Biochemist: A lone histidine sits in this largely helical site on a DUF86 domain-containing protein from Cyanophyceae. The binder is an antibody Fv, numbered sequentially along each chain.

Target: MRDSRVYIIHIRDCISRIEAYTAEGKSAFLGDTKTQDAVIRNLETLCESTQRLPEEWKAAHPETDWRRIADFRNFLAHQYLDVDLEIVWNVIENYLPDLKTTVEAIAQEFWNP

Starting design: VH: QVQLVQSGAEVKKPGSSVKVSCKASGGSLYFDATSWVRQAPGQGLEWMGWIHLLLDMTNYAQKFQGRVIITADESSNTAYMELNSLKSEDTAVYYCAKTGPLKDSDGVYSYSGALGIWGQGTMVTVSS VL: DIVLTQTPLSLPVSLGDQASISCRSSQSLVDRRGQNKLHWYLQKPGQSPKLLIYKASNRVSGVPDRFSGSGSGTDFTLKISRVEAEDLGVYFCSQTLTGLRTTFGAGTKLELK

A model of the two together, with the target as the first chain:
């Protein structure tokens, strides 16, 4: 079996990259196609990795809507070429901080045996 | 195929509210935006707003901000539009319409934001 | 606040004529992928609008090939090569460039002379 800790590390890395890519704000994000593509791919990969987390870990954190995250991954995969950037920005602004908080709590538990 | 069936015609007095329903069959509303569009008699189309259940978002046209409430219920696969403080100029046919994957003449699917599926419309008459 | 201006507002024709309807946007409708987010609808008397063409030139499956869309940026055209009786009605252009927010042109009534 793969060590599930690798997926937590990957999720944290995706979140860090998205934060770095969007650090200069919405106007900068909407104006740079390369940044947009990088953010969308990291969001998709982030969502995919959450599906690999143990159900026990997800059950311990019901404040996160894990089903919606999985559905959003499918949304991105099917609408990749046509995805709306205002919607992508709103997802980052409104949902990523709460997910980050949950992921950091899980990582902290994982490092404190 | 996805179909949208709306609630029946309504006659309302000025100052009241109306709530129109839009039930989908043959596919879920969850993954795509559902919009409301109205058409006053002899007039053009006027977009009112959308709801997207997966994204947990709504978006309203500025003209209707503060008067319109768009909701949806995933379990019943039904969207709703409520328009408050009705006036005679709100007399119109109200349509629900949804986005989703579109198949072109070559059989290729893509997404565009265009409204590919429309309900039959609901006449709302506001008169004293 | 994207404004779409349709011309003409009324287009009298004889059956078999070619017809051409213009839609001009107050700003470019080209998205980050180079797609024109301009769409065409037909509303026949007593019916709901029906999508004919999306993203300027993509004909919906089942729409006759006598309908074609063209244009880019701010100027778009819908053409009907040979008008048939079932083509009569009001044609609307529409845009969805940002946030799935929609605006419509005022409509062009295609009617018999």
């Amino acid at each position: 079996m793969r060590d599930s800790r690798v997926y937590i590390i990957h999720i944290r890395d995706c979140i860090s990259r998205i934060e770095a890519y969007t650090a200069e704000g919405k106007s900068a994000f909407l104006g740079d196609t390369k940044t947009q593509d990088a953010v969308i791919r990291n969001l998709e990969t982030l969502c995919e990795s959450t599906q690999r987390l143990p159900e026990e870990w997800k059950a311990a954190h019901p404040e996160t809507d894990w089903r919606r995250i999985a559905d959003f991954r499918n949304f991105l995969a099917h609408q990749y070429l046509d995805v709306d950037l205002e919607i992508v920005w709103n997802v980052i602004e409104n949902y990523l901080p709460d997910l980050k908080t949950t992921v950091e709590a899980i990582a902290q538990e994982f490092w404190n045996p | 195929q996805v179909q949208l069936v709306q609630s029946g015609a309504e006659v309302k007095k000025p100052g009241s509210s109306v709530k129109v329903s839009c039930k989908a069959s043959g596919g879920s509303l969850y993954f795509d935006a559902t919009s409301w569009v109205r058409q006053a008699p002899g007039q053009g189309l006027e977009w009112m707003g959308w709801i997207h259940l997966l994204l947990d978002m709504t978006n309203y046209a500025q003209k209707f901000q503060g008067r319109v409430i768009i909701t949806a219920d995933e379990s019943s696969n039904t969207a709703y539009m409520e328009l408050n403080s009705l006036k005679s100029e709100d007399t119109a046919v109200y349509y629900c319409a949804k986005t989703g994957p579109l198949k072109d003449s070559d059989g290729v699917y893509s997404y565009s934001g265009a409204l590919g599926i429309w309900g039959q419309g609901t006449m709302v008459t506001v008169s004293s | 606040d994207i404004v779409l201006t349709q011309t003409p507002l009324s287009l009298p024709v004889s059956l078999g004529d070619q017809a051409s309807i213009s839609c001009r946007s107050s700003q470019s409708l080209v998205d980050r992928r180079g797609q024109n987010k301009l769409h065409w609808y037909l509303q026949k008397p007593g019916q709901s609008p029906k999508l004919l063409i999306y993203k300027a030139s993509n004909r919906v499956s089942g729409v006759p090939d006598r309908f074609s869309g063209s244009g880019s940026g701010t100027d778009f055209t819908l053409k009907i090569s040979r008008v048939e009786a079932e083509d009569l009605g009001v044609y609307f252009c529409s845009q969805t460039l940002t946030g799935l927010r929609t605006t419509f042109g005022a409509g062009t009534k295609l009617e018999l002379k």

Structural biologist: All the structures and binding effects here are computed, not measured.

Biochemist: In the opening round, does heavy-chain Y111→Q make the binder stick better?

Structural biologist: No, predicted binding stays roughly where it was. In CDR-H3, glutamine keeps tyrosine's packing against target Q79 and D82 and its backbone hydrogen bond to D82, but loses target H78. The ring seems dispensable. The starting design remains the current lead.

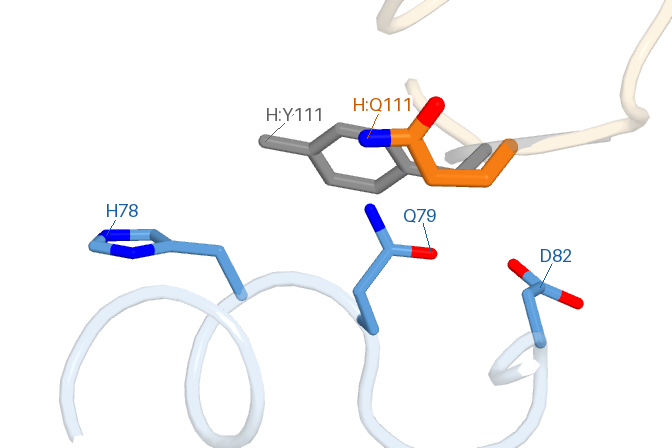
Heavy-chain Y111→Q beside target H78, Q79 and D82, with the old side chain gray, the new one orange and target residues blue. Each close-up shows one of several predicted models, with close polar atoms joined by dashes; the discussion ignores those that don't recur across predictions.

Biochemist: Does light-chain R33→N + K37→R weaken or strengthen the grip?

Structural biologist: It strengthens the predicted grip, and both CDR-L1 replacements are kept. Position 33 trades a salt bridge to target D37 and packing against Y80 and L81 for a hydrogen bond to L81's backbone. At 37, lysine only grazes target D82, whereas arginine forms a salt bridge and hydrogen-bonds to its backbone. Either replacement could be responsible.

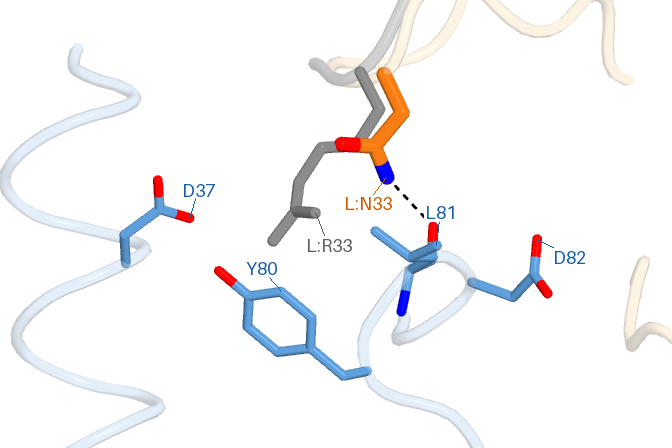
Light-chain R33→N beside target D37, Y80, L81 and D82.

Biochemist: True or false: heavy-chain Y30→D + light-chain K55→N makes a weaker binder.

Structural biologist: True, it is predicted to be far weaker, so both are dropped. In the current lead, the tyrosine packs against and hydrogen-bonds to target D71, while the lysine pairs with target D82. The variant cannot be placed reliably, so repulsion from D71 and a lost salt bridge are only plausible explanations.

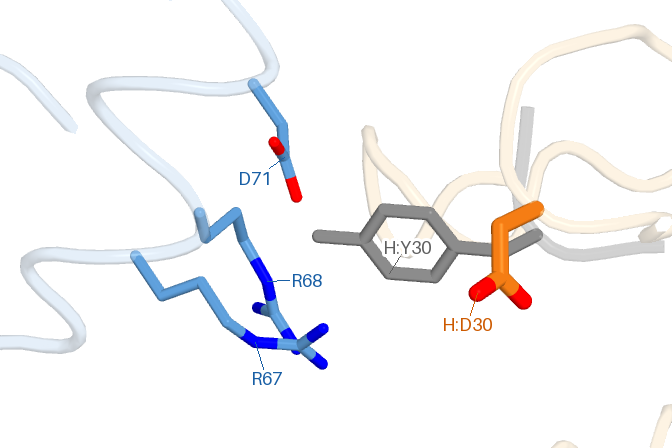
Heavy-chain Y30→D beside target R67, R68 and D71.

Biochemist: Is heavy-chain G116→H an improvement?

Structural biologist: No, modelled binding is neither better nor worse. Neither residue makes lasting contact with the target from this CDR-H3 position, and the current lead stands.

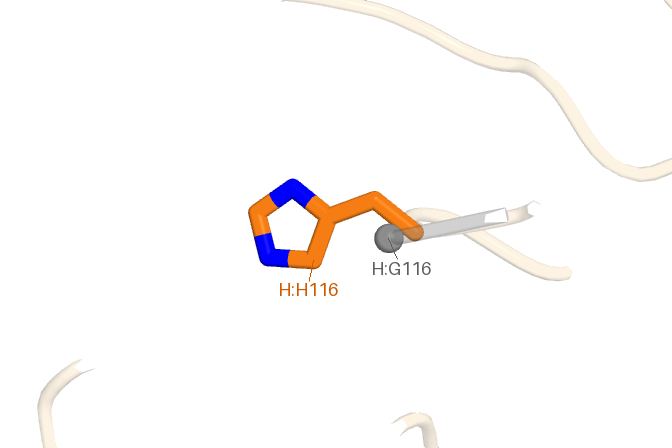
Heavy-chain G116→H, with no target residue close enough to draw.

Biochemist: Does heavy-chain Y30→P help the binder stick?

Structural biologist: No, it makes predicted binding much worse, and tyrosine stays. No trustworthy pose emerges, but proline cannot reproduce tyrosine's side-chain hydrogen bond to target D71, and it may also distort CDR-H1.

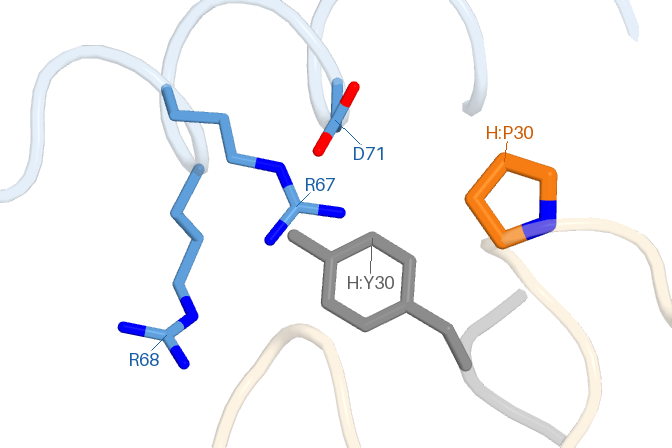
Heavy-chain Y30→P laid onto the earlier design's pose, beside target R67, R68 and D71.

Biochemist: Does light-chain G99→K tighten or loosen the hold?

Structural biologist: It loosens the predicted hold, so glycine stays. The backbone hydrogen bond from CDR-L3 to target D84 survives, and lysine adds packing against target E86, but its positive charge lands near target K26. Repulsion may contribute, or the loop may need glycine's small size and flexibility.

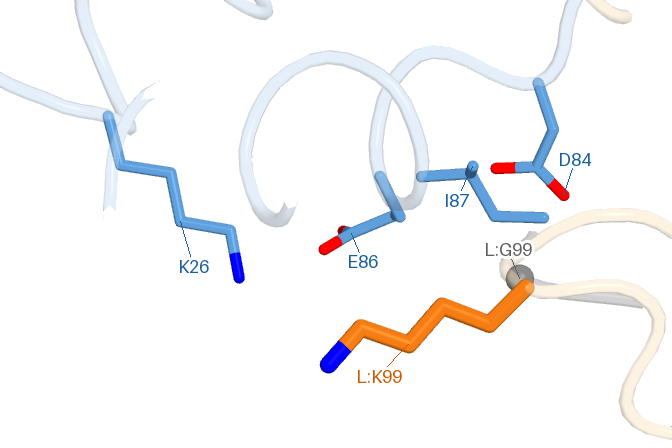
Light-chain G99→K beside target K26, D84, E86 and I87.

Biochemist: True or false: heavy-chain H52→L weakens binding.

Structural biologist: False, the predicted binding is stronger, and this becomes the current lead. Histidine merely brushes target F75, while leucine nestles against both F75 and I87, probably suiting that greasy patch better than a polar ring does. CDR-H2 contacts also shift: heavy-chain W50 reaches target I87 and heavy-chain L54 reaches target F75, though heavy-chain L55 lets go of I87.

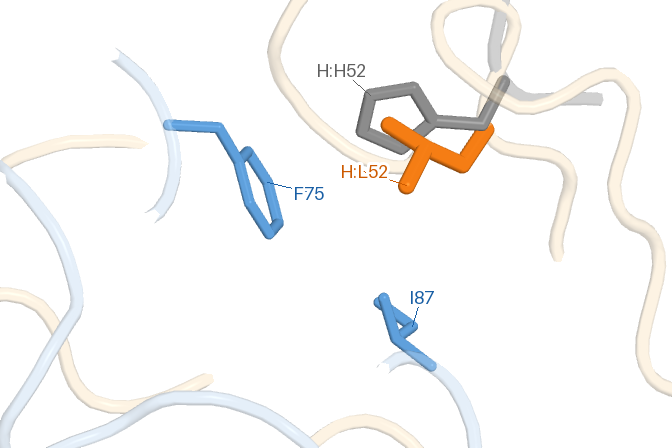
Heavy-chain H52→L beside target F75 and I87.

Biochemist: Does heavy-chain V108→R + light-chain Q35→K represent an improvement?

Structural biologist: No, computed binding is about the same, and the pair is set aside. Neither position engages the target steadily before or after, so the added charges apparently find no partner there.

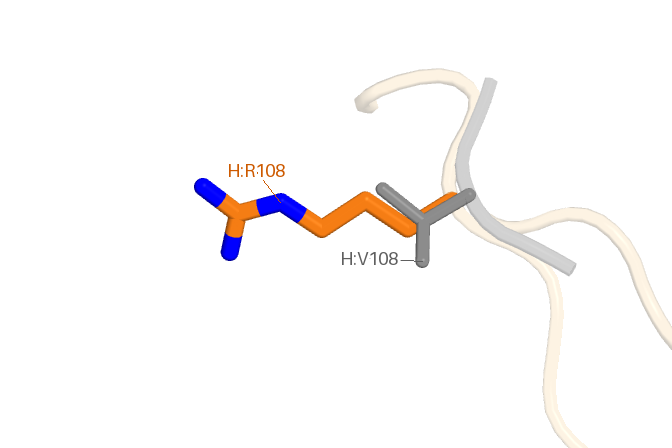
Heavy-chain V108→R, with no target residue close enough to draw.

Biochemist: Does the binder stick better with heavy-chain Y30→W + L55→W + light-chain N33→I + G99→N?

Structural biologist: No, predicted binding is far worse, and none is kept. Heavy-chain W30 still hydrogen-bonds to target D71 but shifts its packing to target R67. Heavy-chain W55 keeps leucine's contacts with target F72, V91 and Y95 and adds R68. Light-chain I33 loses the hydrogen bond to target L81, while light-chain N99 engages target D84 and E86, where glycine only skims D84.

Meanwhile, heavy-chain W50 and L52 lose target I87 and F75, respectively. Extra bulk may disturb the hydrophobic fit, but no single replacement can be blamed.

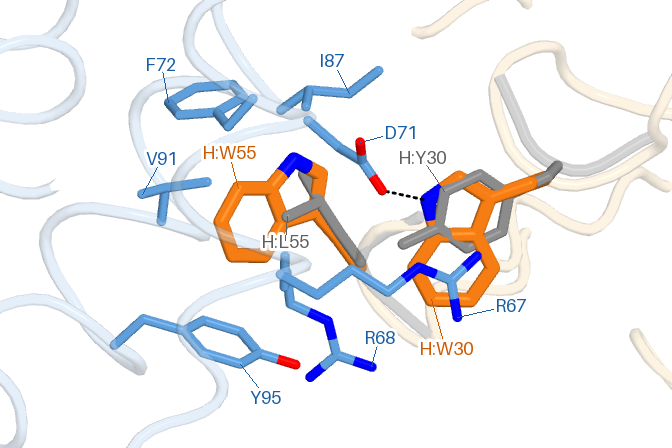
Heavy-chain L55→W + Y30→W beside target R67, R68, D71, F72, I87, V91 and Y95.

Biochemist: Does heavy-chain F31→P + L54→P + Y111→S + light-chain L100→N strengthen or weaken the grip?

Structural biologist: It greatly weakens the modelled grip, so the current lead stands. Heavy-chain P31 loses the packing against target D71. Leucine at 54 lies against target D71, F72 and F75, with a backbone hydrogen bond to R68; proline hardly reaches even D71. Heavy-chain S111 trades tyrosine's packing for a backbone hydrogen bond to target D82, and light-chain N100 adds a hydrogen bond to target D84. The new polar contacts probably cannot repay the lost packing, though this round isolates no cause.

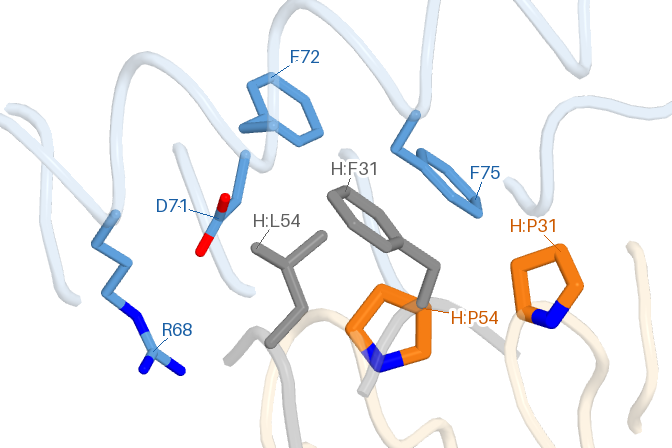
Heavy-chain L54→P + F31→P beside target R68, D71, F72 and F75.

Biochemist: True or false: heavy-chain F31→M + D106→G + Y111→Q + light-chain R37→K gives a weaker binder.

Structural biologist: False, predicted binding barely shifts, and nothing is carried forward. Methionine covers target D71 as phenylalanine does, position 106 has no stable contact either way, and glutamine holds target Q79 while losing H78 and D82. Lysine gives up the salt bridge to target D82, suggesting that bridge is not essential here.

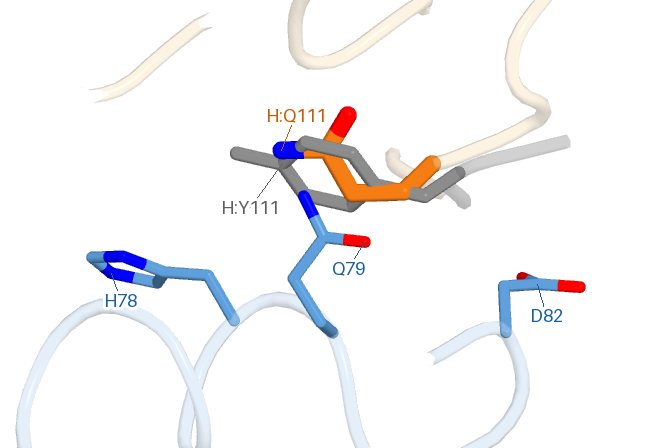
Heavy-chain Y111→Q beside target H78, Q79 and D82.

Biochemist: Is heavy-chain S28→T + S105→P + V108→R + G116→H an improvement?

Structural biologist: Yes, a predicted improvement, and all four join the current lead. None touches the target consistently before or after, so direct contacts do not explain it. Elsewhere, heavy-chain Y111 and light-chain G99 regain backbone hydrogen bonds to target D82 and D84, respectively, and light-chain D31 no longer sits near the like-charged D82. A change in loop shape is possible.

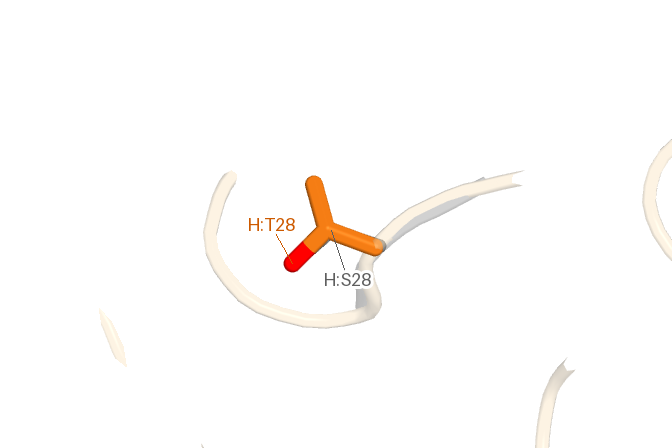
Heavy-chain S28→T, with no target residue close enough to draw.

Biochemist: Does light-chain T98→S make it stick better?

Structural biologist: No, expected binding stays about level, and threonine remains. Threonine rests against target E86, while serine, a methyl group smaller, only skims D84 and E86. That packing seems to matter little.

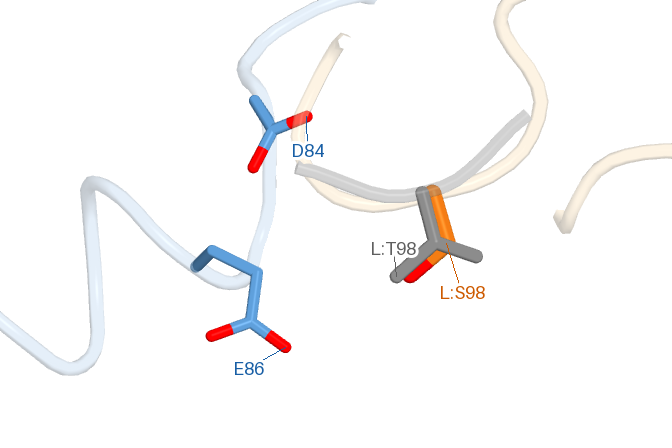
Light-chain T98→S beside target D84 and E86.

Biochemist: Does heavy-chain Y30→N + light-chain G99→K weaken or strengthen the hold?

Structural biologist: It sharply weakens the predicted hold, and both are dropped. Asparagine loses tyrosine's hydrogen bond and packing with target D71. Lysine keeps the backbone hydrogen bond to target D84 and leans against that residue, but light-chain L100 loses its own bond there. Lysine alone is unfavorable in an earlier round, so both may contribute.

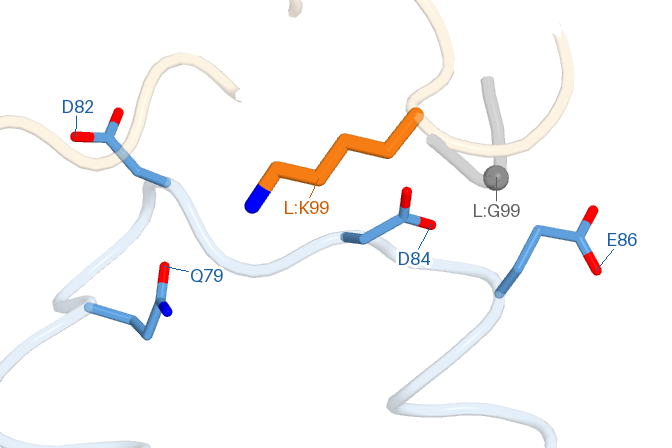
Light-chain G99→K beside target Q79, D82, D84 and E86.

Biochemist: Which design comes out best?

Structural biologist: The one carrying heavy-chain S28→T + H52→L + S105→P + V108→R + G116→H and light-chain R33→N + K37→R. It is predicted to bind far better than the start, with a confidently modelled interface.

Final design: VH: QVQLVQSGAEVKKPGSSVKVSCKASGGTLYFDATSWVRQAPGQGLEWMGWILLLLDMTNYAQKFQGRVIITADESSNTAYMELNSLKSEDTAVYYCAKTGPLKDPDGRYSYSGALHIWGQGTMVTVSS VL: DIVLTQTPLSLPVSLGDQASISCRSSQSLVDRNGQNRLHWYLQKPGQSPKLLIYKASNRVSGVPDRFSGSGSGTDFTLKISRVEAEDLGVYFCSQTLTGLRTTFGAGTKLELK

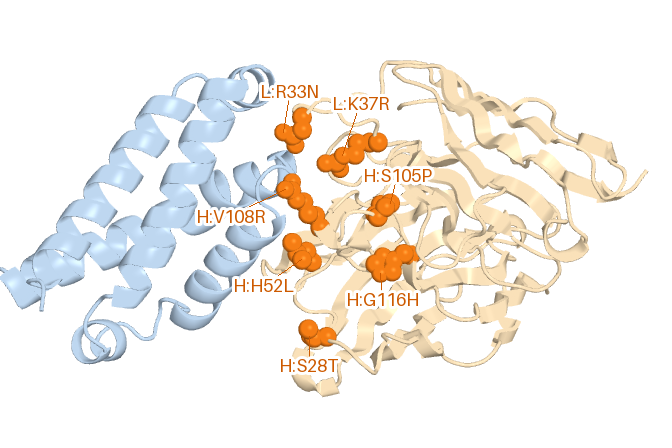
The final complex, with the target pale blue, the binder pale orange and side chains that differ from the start as orange spheres.

Biochemist: So what does this target want from a binder?

Structural biologist: The predictions favor leucine-sized hydrophobic side chains at heavy-chain 52, 54 and 55, covering target F72, F75, I87, V91 and Y95, with the clearest evidence at 52. They favor tyrosine at heavy-chain 30 against target D71: every variant lacking it fares far worse, though only proline is tried alone.

Around that core, the favored design pairs heavy-chain D56 and E74 with target R68 and R67, and light-chain R32 with target D37. Light-chain N33 offers a neutral hydrogen bond to target L81, and the light-chain backbone at G99 and L100 holds target D84. Heavy-chain 31 appears to accept methionine, heavy-chain 111 glutamine and light-chain 98 serine.

The predictions argue against proline at heavy-chain 30 and lysine at light-chain 99 and, less certainly, against prolines at heavy-chain 31 and 54 or tryptophans at heavy-chain 30 and 55.